The binder covers a patch of a Streptomyces GIY-YIG nuclease family protein where hydrophobic strand residues and a short helix meet two loops, one small and largely polar, the other rich in acidic side chains.

Target sequence: MKTAGPNPELPRIAVGVATNVYAIAAIGTSMVKIGASSNPAGRVTAFQIGCPLELRLLGNWWGGSLVENYLHHAFATKRVRGEWFDFKDEDPLPLIEATVEKAVRYIARQPPKMIRC

The binder is a nanobody, with this starting sequence: QVQLQESGGGLVQPGGSLRLSCAASGRTFSVYTMGWFRQAPGKGREFVASIDWDGSSTDYTDSVKGRFTISRDNAKNTMYLQMNNLKPEDTATYYCARSFRVDLRDFRPAGAHWGQGTQVTVSS

In silico complex, binder last:
Amino acid sequence: MKTAGPNPELPRIAVGVATNVYAIAAIGTSMVKIGASSNPAGRVTAFQIGCPLELRLLGNWWGGSLVENYLHHAFATKRVRGEWFDFKDEDPLPLIEATVEKAVRYIARQPPKMIRC
Amino acid sequence: QVQLQESGGGLVQPGGSLRLSCAASGRTFSVYTMGWFRQAPGKGREFVASIDWDGSSTDYTDSVKGRFTISRDNAKNTMYLQMNNLKPEDTATYYCARSFRVDLRDFRPAGAHWGQGTQVTVSS
């Protein structure tokens, strides 16, 4: 049973070059990186080279840059720098999961001309 | 969707021992600090013990120090509470919880991720 994989009950959104939105935890902190990629595991490995803290994939979800942009706006008040967000004393996983669900449903209701990469 | 499932409770005489288990689903277990709470009838939930993501640091409420030992096995996605020298005042429903916070001394369960609990009854 997976808690961080793509949710098959939500509409799949196939826009842009990335297929997944991912969340990466910096272990020992309350910081989470939220980005988009077709290879979230590979992103963890690449980011690890330049980061002294252990990085682990917290989860990934279907969606591309539109879902990623939605999440970045929804969590804007938590932003520290770039794609890094401070969740402080909140659990990031259920918050991100709920927000991805909202994003996918919102995007799926939009006219086609709004979905542009 | 995170599921935490407690087990290992039961009826035991004073001075006895029990080992509780908390099984977690998914691949995210090792990113969380884990903890045990308990709730006696008519009382609020009380912190018992916490353990950091790799098991290297732990914390306990004063009333269980020296009697209870928290541990975790990240390969099995499982946390444990070894309870020795049990006393009637340890009678409660025991719950496991997770937290993204790293400060064991201020362990706060993230969200409402509580299981059904496991009953521990120490009869005198």

Numbering runs sequentially along each chain rather than following an antibody scheme. At the outset, CDR1 lies against target I27, R56, L58, D91 and L93, and CDR2 meets I27 and G28. CDR3 spans the target's A25 to V32 stretch and its acidic loop around D89 and D91. All structures and effects on binding described here are computed rather than measured, and may be mistaken. Each candidate is built on and compared with the parent sequence, meaning the best design up to that point.

Y32F/F100D alters CDR1's Y32, which hydrogen-bonds to target D91, and CDR3's F100, which sits against target A25, S30, V32 and P92. The candidate is a far poorer predicted binder and is dropped. No reliable bound arrangement emerges. Placing a carboxylate in a mostly nonpolar site beside an acidic loop is a plausible cause, though the two swaps are not separated.

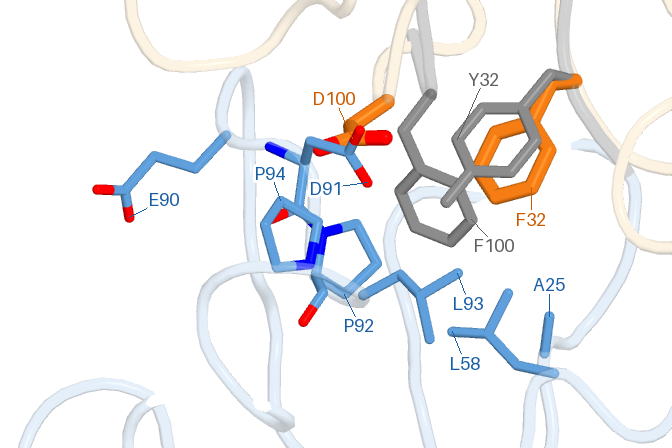
Y32F/F100D near target A25, L58, D91 and P92, with old side chains gray, new ones orange and target residues blue. These views use one predicted model apiece and draw its polar contacts as dashes; only those that persist from model to model count as bonds in the text.

F100L/A110R replaces the same phenylalanine with leucine and changes CDR3's A110, which rests on target D91. This pair is predicted to boost binding and becomes the parent sequence. L100 touches target S30 and P92, R110 finds no stable partner, and binder F107 now meets target D89. Leucine may fit the site more easily, or arginine may complement the nearby negative charge.

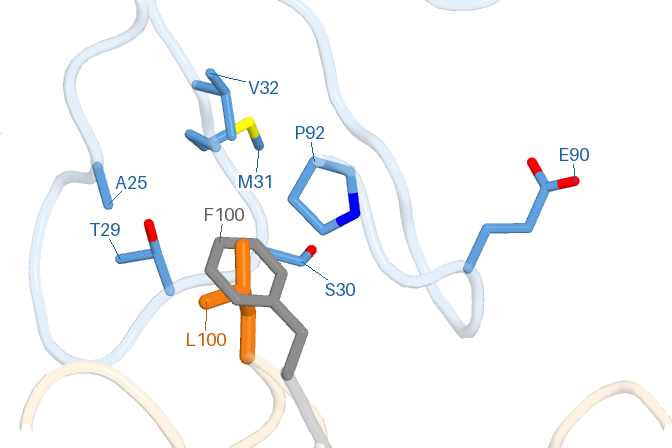
F100L among target A25, S30, V32 and P92.

Y32F/R108T removes the binder hydroxyl that bonds to target D91, along with a CDR3 arginine that only grazes target D89. Predicted binding is sharply diminished, so the parent sequence stays. The complex is too uncertain to show new contacts. Losing positive charge near the acidic loop could matter, but neither swap can be blamed individually.

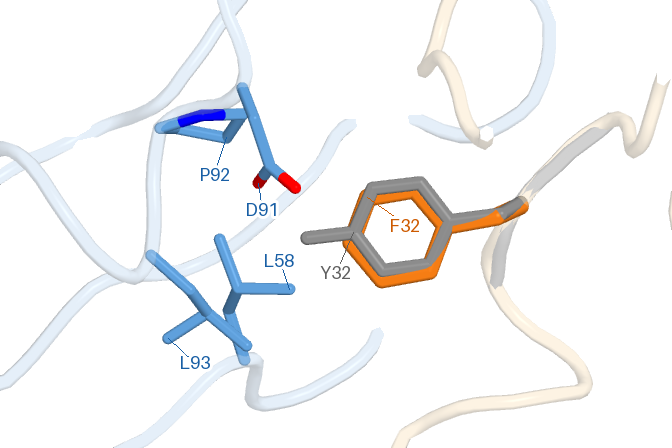
Y32F beside target L58, D91, P92 and L93.

P109G/A112Y changes two CDR3 residues that have no consistent contact with the target. The result is a better predicted binder, and both swaps are carried forward. The G109 backbone hydrogen-bonds to target D89, while Y112 lies against target D91. Glycine offers flexibility and a backbone NH that proline lacks, and tyrosine reaches farther than alanine, so either may help engage the acidic loop.

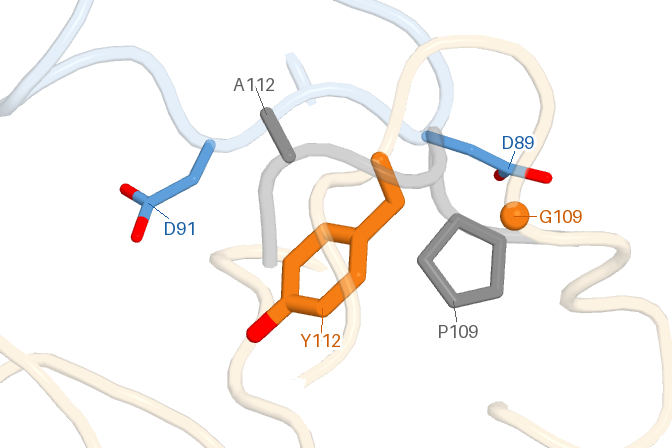
P109G/A112Y with target D89 and D91.

L100F/R110A restores two starting residues in CDR3. In the parent sequence, L100 now contacts target A25 and P92, and R110 skims target D89 and E90. The reversal is predicted to diminish binding greatly and is not kept. It yields no dependable model of the complex, but agrees with the earlier preference for the leucine and arginine pair, again without showing which matters more.

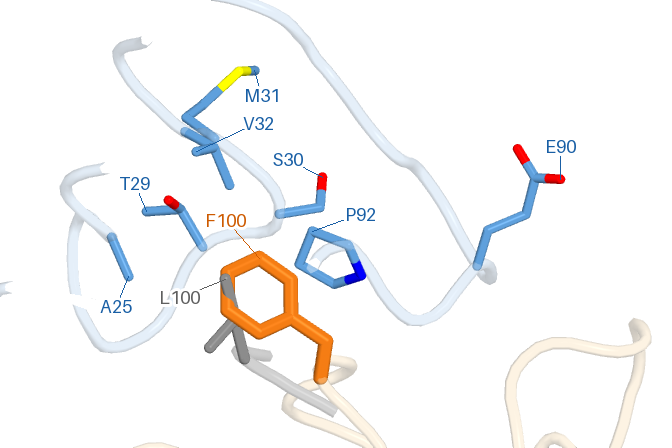
L100F among target A25, S30, V32 and P92.

R101F/D106Y puts two aromatic rings into CDR3. R101 forms a salt bridge with target D89 and leans on target S30, whereas D106 only brushes D89. This candidate is a much poorer predicted binder and is set aside. Its position on the target is unresolved. Phenylalanine cannot replace the salt bridge, which is a likely cost, although the added bulk at 106 may also interfere.

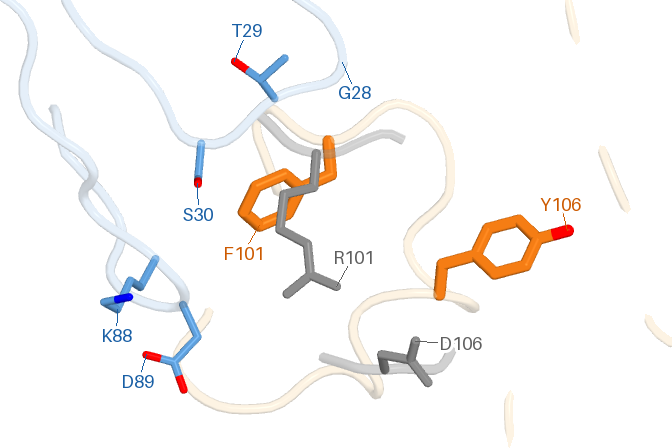
R101F/D106Y near target T29, S30, K88 and D89.

R98M acts alone on the CDR3 arginine that lies against target D91 and forms a salt bridge with it. The swap strongly diminishes predicted binding, and R98 is retained. Methionine makes no lasting contact, and the binder shifts: its S30 and V31 pick up target K2 and T3, and the backbone hydrogen bond to target R56 passes from S30 to V31. The charge pair at D91 therefore appears to help position the whole nanobody.

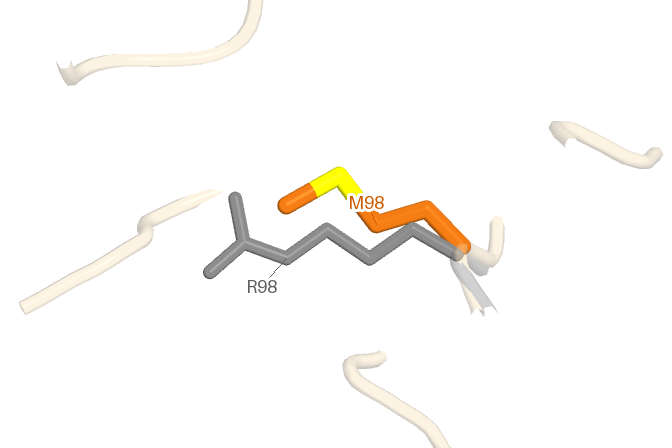
The R98M swap in the binder's CDR3.

W53E exchanges the CDR2 tryptophan resting on target I27 for glutamate. A far poorer predicted binder results, leaving the parent sequence as it is. There is no trustworthy arrangement to inspect, but a smaller, charged side chain is probably a poor substitute for a broad ring covering an isoleucine. Nearby target E54 might also repel it.

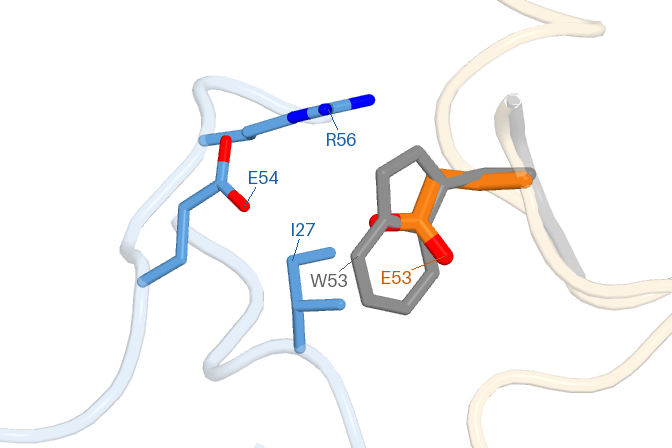
W53E with target I27, E54 and R56.

V102S changes a CDR3 valine that sits against target G28. It is predicted to boost binding and joins the parent sequence. The backbone of S102 hydrogen-bonds to the backbone of G28. Since that bond does not use the serine hydroxyl, the benefit may come from a smaller, unbranched side chain letting the two main chains approach.

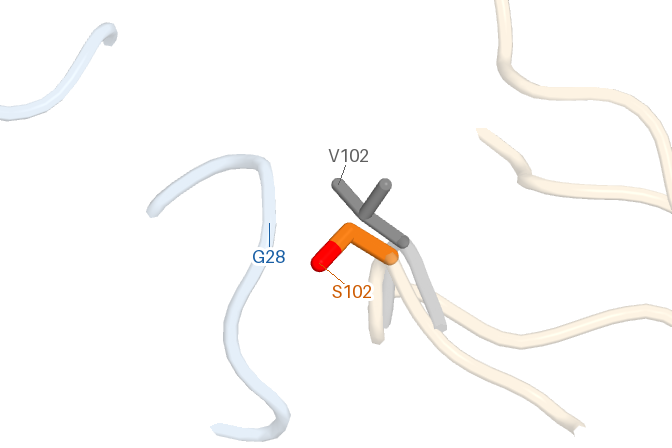
V102S next to target G28.

S30Y/R110G enlarges CDR1's S30, whose backbone bonds to target R56, and strips the side chain from R110, at the fringe of target D89 and E90. The candidate is a much poorer predicted binder and goes no further. It cannot be placed on the target with confidence. Crowding near R56 and loss of positive charge beside the acidic loop are both possible explanations.

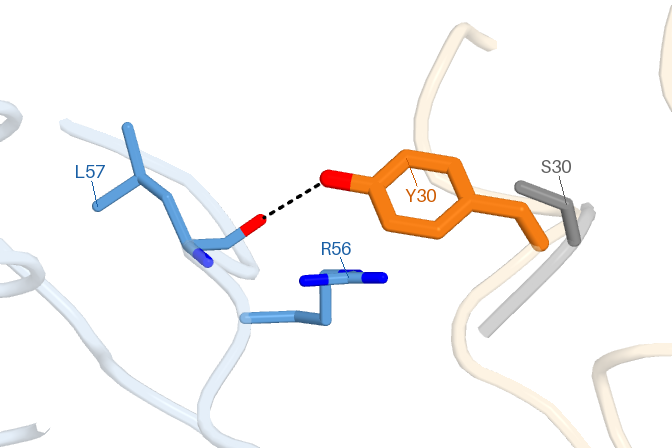
Binder swap S30Y beside target R56 and L57.

R101K/F107N alters two CDR3 partners of target D89: R101, which makes the salt bridge and also touches target S30, and F107, which lies against the aspartate. Together they are predicted to diminish binding markedly, and neither is kept. K101 preserves both of arginine's contacts, N107 hydrogen-bonds to D89, and binder W53 gains target E54. However, the backbone bonds from binder S30 to target R56 and from binder R108 to D89 disappear, and binder R98 sits less snugly on target D91. Reasonable local chemistry seems to come at a cost elsewhere.

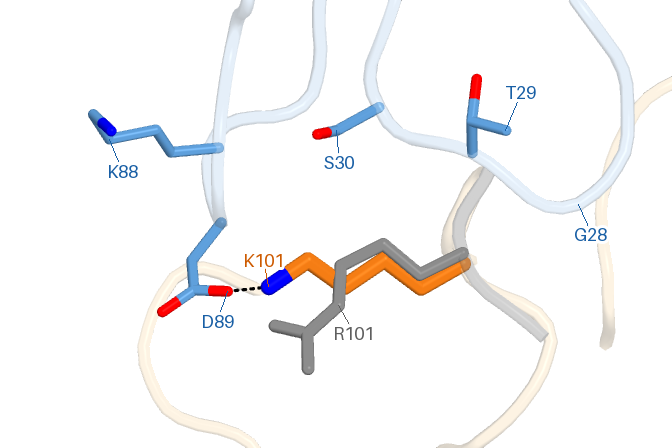
R101K near target G28, T29, S30 and D89.

Y32F/D103T changes CDR1's Y32, now touching target L58 as well as bonding to D91, and CDR3's D103, which has no regular target partner. This is a better predicted binder and takes over as the parent sequence. F32 gives up the hydrogen bond and nestles against target L58 and L93. T103 still has no partner, but binder R101 gains target T29. Phenylalanine may suit the two leucines, and removing an aspartate may ease repulsion from the acidic loop. Y32F also appears in two much poorer candidates, so its value may depend on the surrounding sequence.

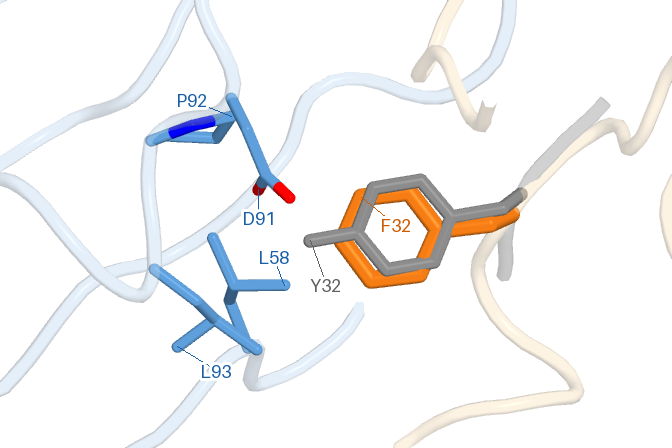
Y32F with target L58, D91, P92 and L93.

S30A/Y112D trims the CDR1 serine whose backbone bonds to target R56 and replaces the CDR3 tyrosine lying across target E90 and D91. Predicted binding is greatly diminished, and the pair is discarded. No convincing complex is found. Alanine could in principle keep a backbone bond, so the aspartate placed beside two target carboxylates is the more natural suspect, though it is not tested alone.

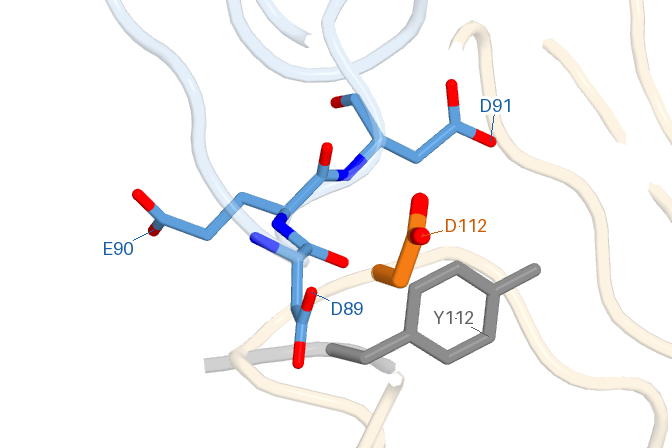
Y112D beside target D89, E90 and D91.

F107Y adds a hydroxyl to the CDR3 ring that rests on target D89. The candidate is a far poorer predicted binder, so F107 stays. Y107 keeps the contact and adds a hydrogen bond to the D89 backbone, but binder R101 loses target T29 and S30, and framework Q3 loses target P94. Accommodating the hydroxyl may pull other parts of the binder away, although the contacts do not fully explain so large a drop.

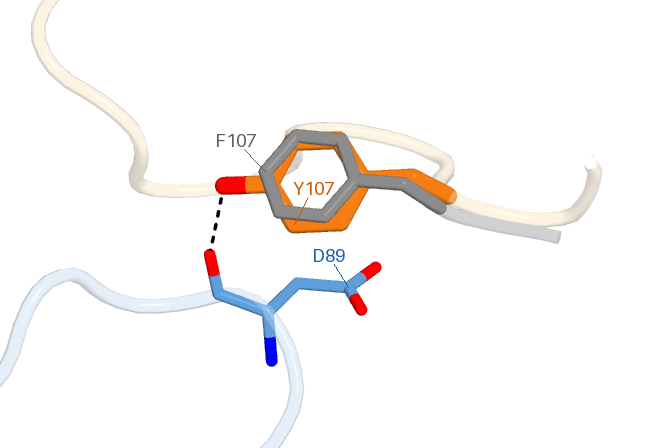
F107Y next to target D89.

Y112G removes the CDR3 ring that covers target E90 and D91. This single swap is predicted to diminish binding substantially and is not adopted. G112 has no firm contact. Binder V31 and L100 gain some packing, but L100 loses a backbone hydrogen bond to target G28, R101 leaves target T29, and Q3 leaves target P94. The tyrosine probably both supplies contact surface and steadies the loop.

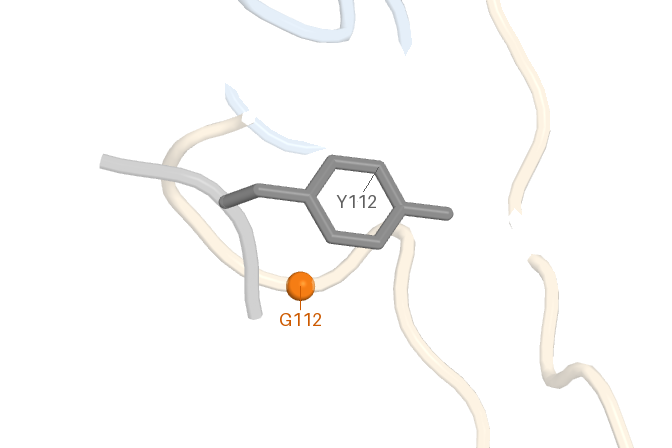
The Y112G swap in the binder's CDR3.

R101K/F107G changes the CDR3 arginine that links target T29, S30 and D89, and deletes the ring lying on D89. It makes a much poorer predicted binder, and the parent sequence is unchanged. The bound geometry is too doubtful to read. The result fits a preference for phenylalanine at 107, while the effect of lysine alone at 101 remains unknown.

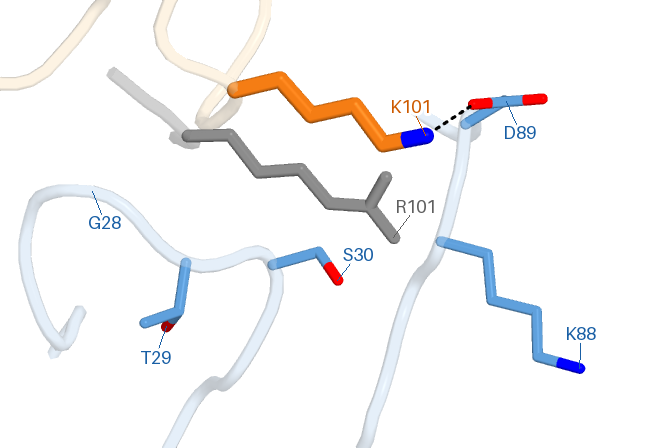
R101K with target T29, S30, K88 and D89.

G109A/R110E adds a methyl group to the CDR3 glycine whose backbone bonds to target D89, and reverses the charge of R110, which lightly touches target D89 and E90. The pair is predicted to diminish binding severely and is left out. No clear binding mode appears. Glutamate is likely repelled by the acidic loop, and alanine may disfavor the backbone shape that glycine allows.

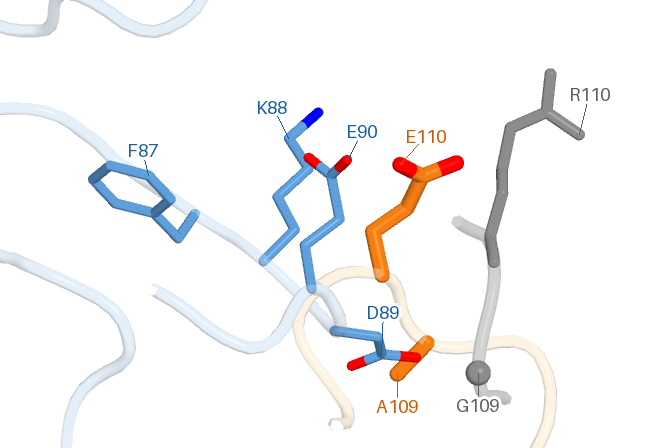
G109A/R110E near target F87, K88, D89 and E90.

The best design overall is the parent sequence established by Y32F/D103T, which carries Y32F/F100L/V102S/D103T/P109G/A110R/A112Y relative to the start. It is a far better predicted binder than the starting nanobody, with moderate confidence in its modelled interface.

Final sequence: QVQLQESGGGLVQPGGSLRLSCAASGRTFSVFTMGWFRQAPGKGREFVASIDWDGSSTDYTDSVKGRFTISRDNAKNTMYLQMNNLKPEDTATYYCARSLRSTLRDFRGRGYHWGQGTQVTVSS

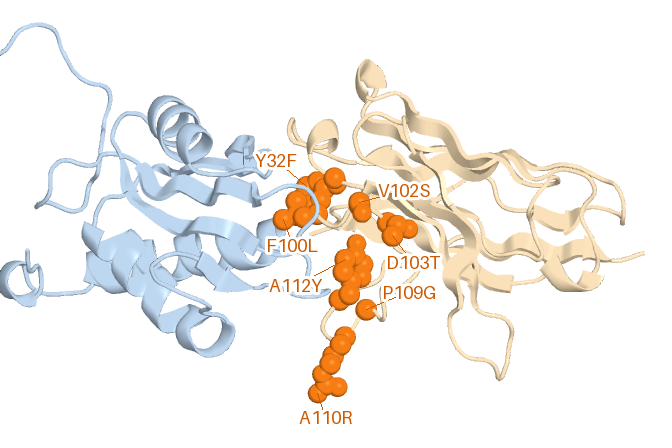
The whole final complex, with the target pale blue, the binder pale orange and side chains that differ from the start as orange spheres.

The predictions favor a binder that meets the target's acidic loop with positive charge, aromatic rings and backbone hydrogen bonds. In CDR3, R98 pairs with target D91 and R101 with target D89, F107 and Y112 lie along the loop, and the backbones of R108 and G109 bond to D89. Single swaps support arginine at 98, phenylalanine at 107 and tyrosine at 112. The case for R101, R108, G109 and the peripheral R110 rests on paired swaps.

On the hydrophobic part of the site, the favored binder residues are W53 over target I27, L100 against target A25 and, in combination with T103, F32 against target L58 and L93. Serine is preferred to valine at binder position 102, near target G28, and the backbone of binder S30 holds target R56.

The predictions argue against acidic side chains facing either the acidic loop or the hydrophobic patches, against removing the CDR3 arginines, and against stripping the rings at 53, 107 or 112. They also discourage a polar group at 107, where a new hydrogen bond comes with lost contacts elsewhere in the interface.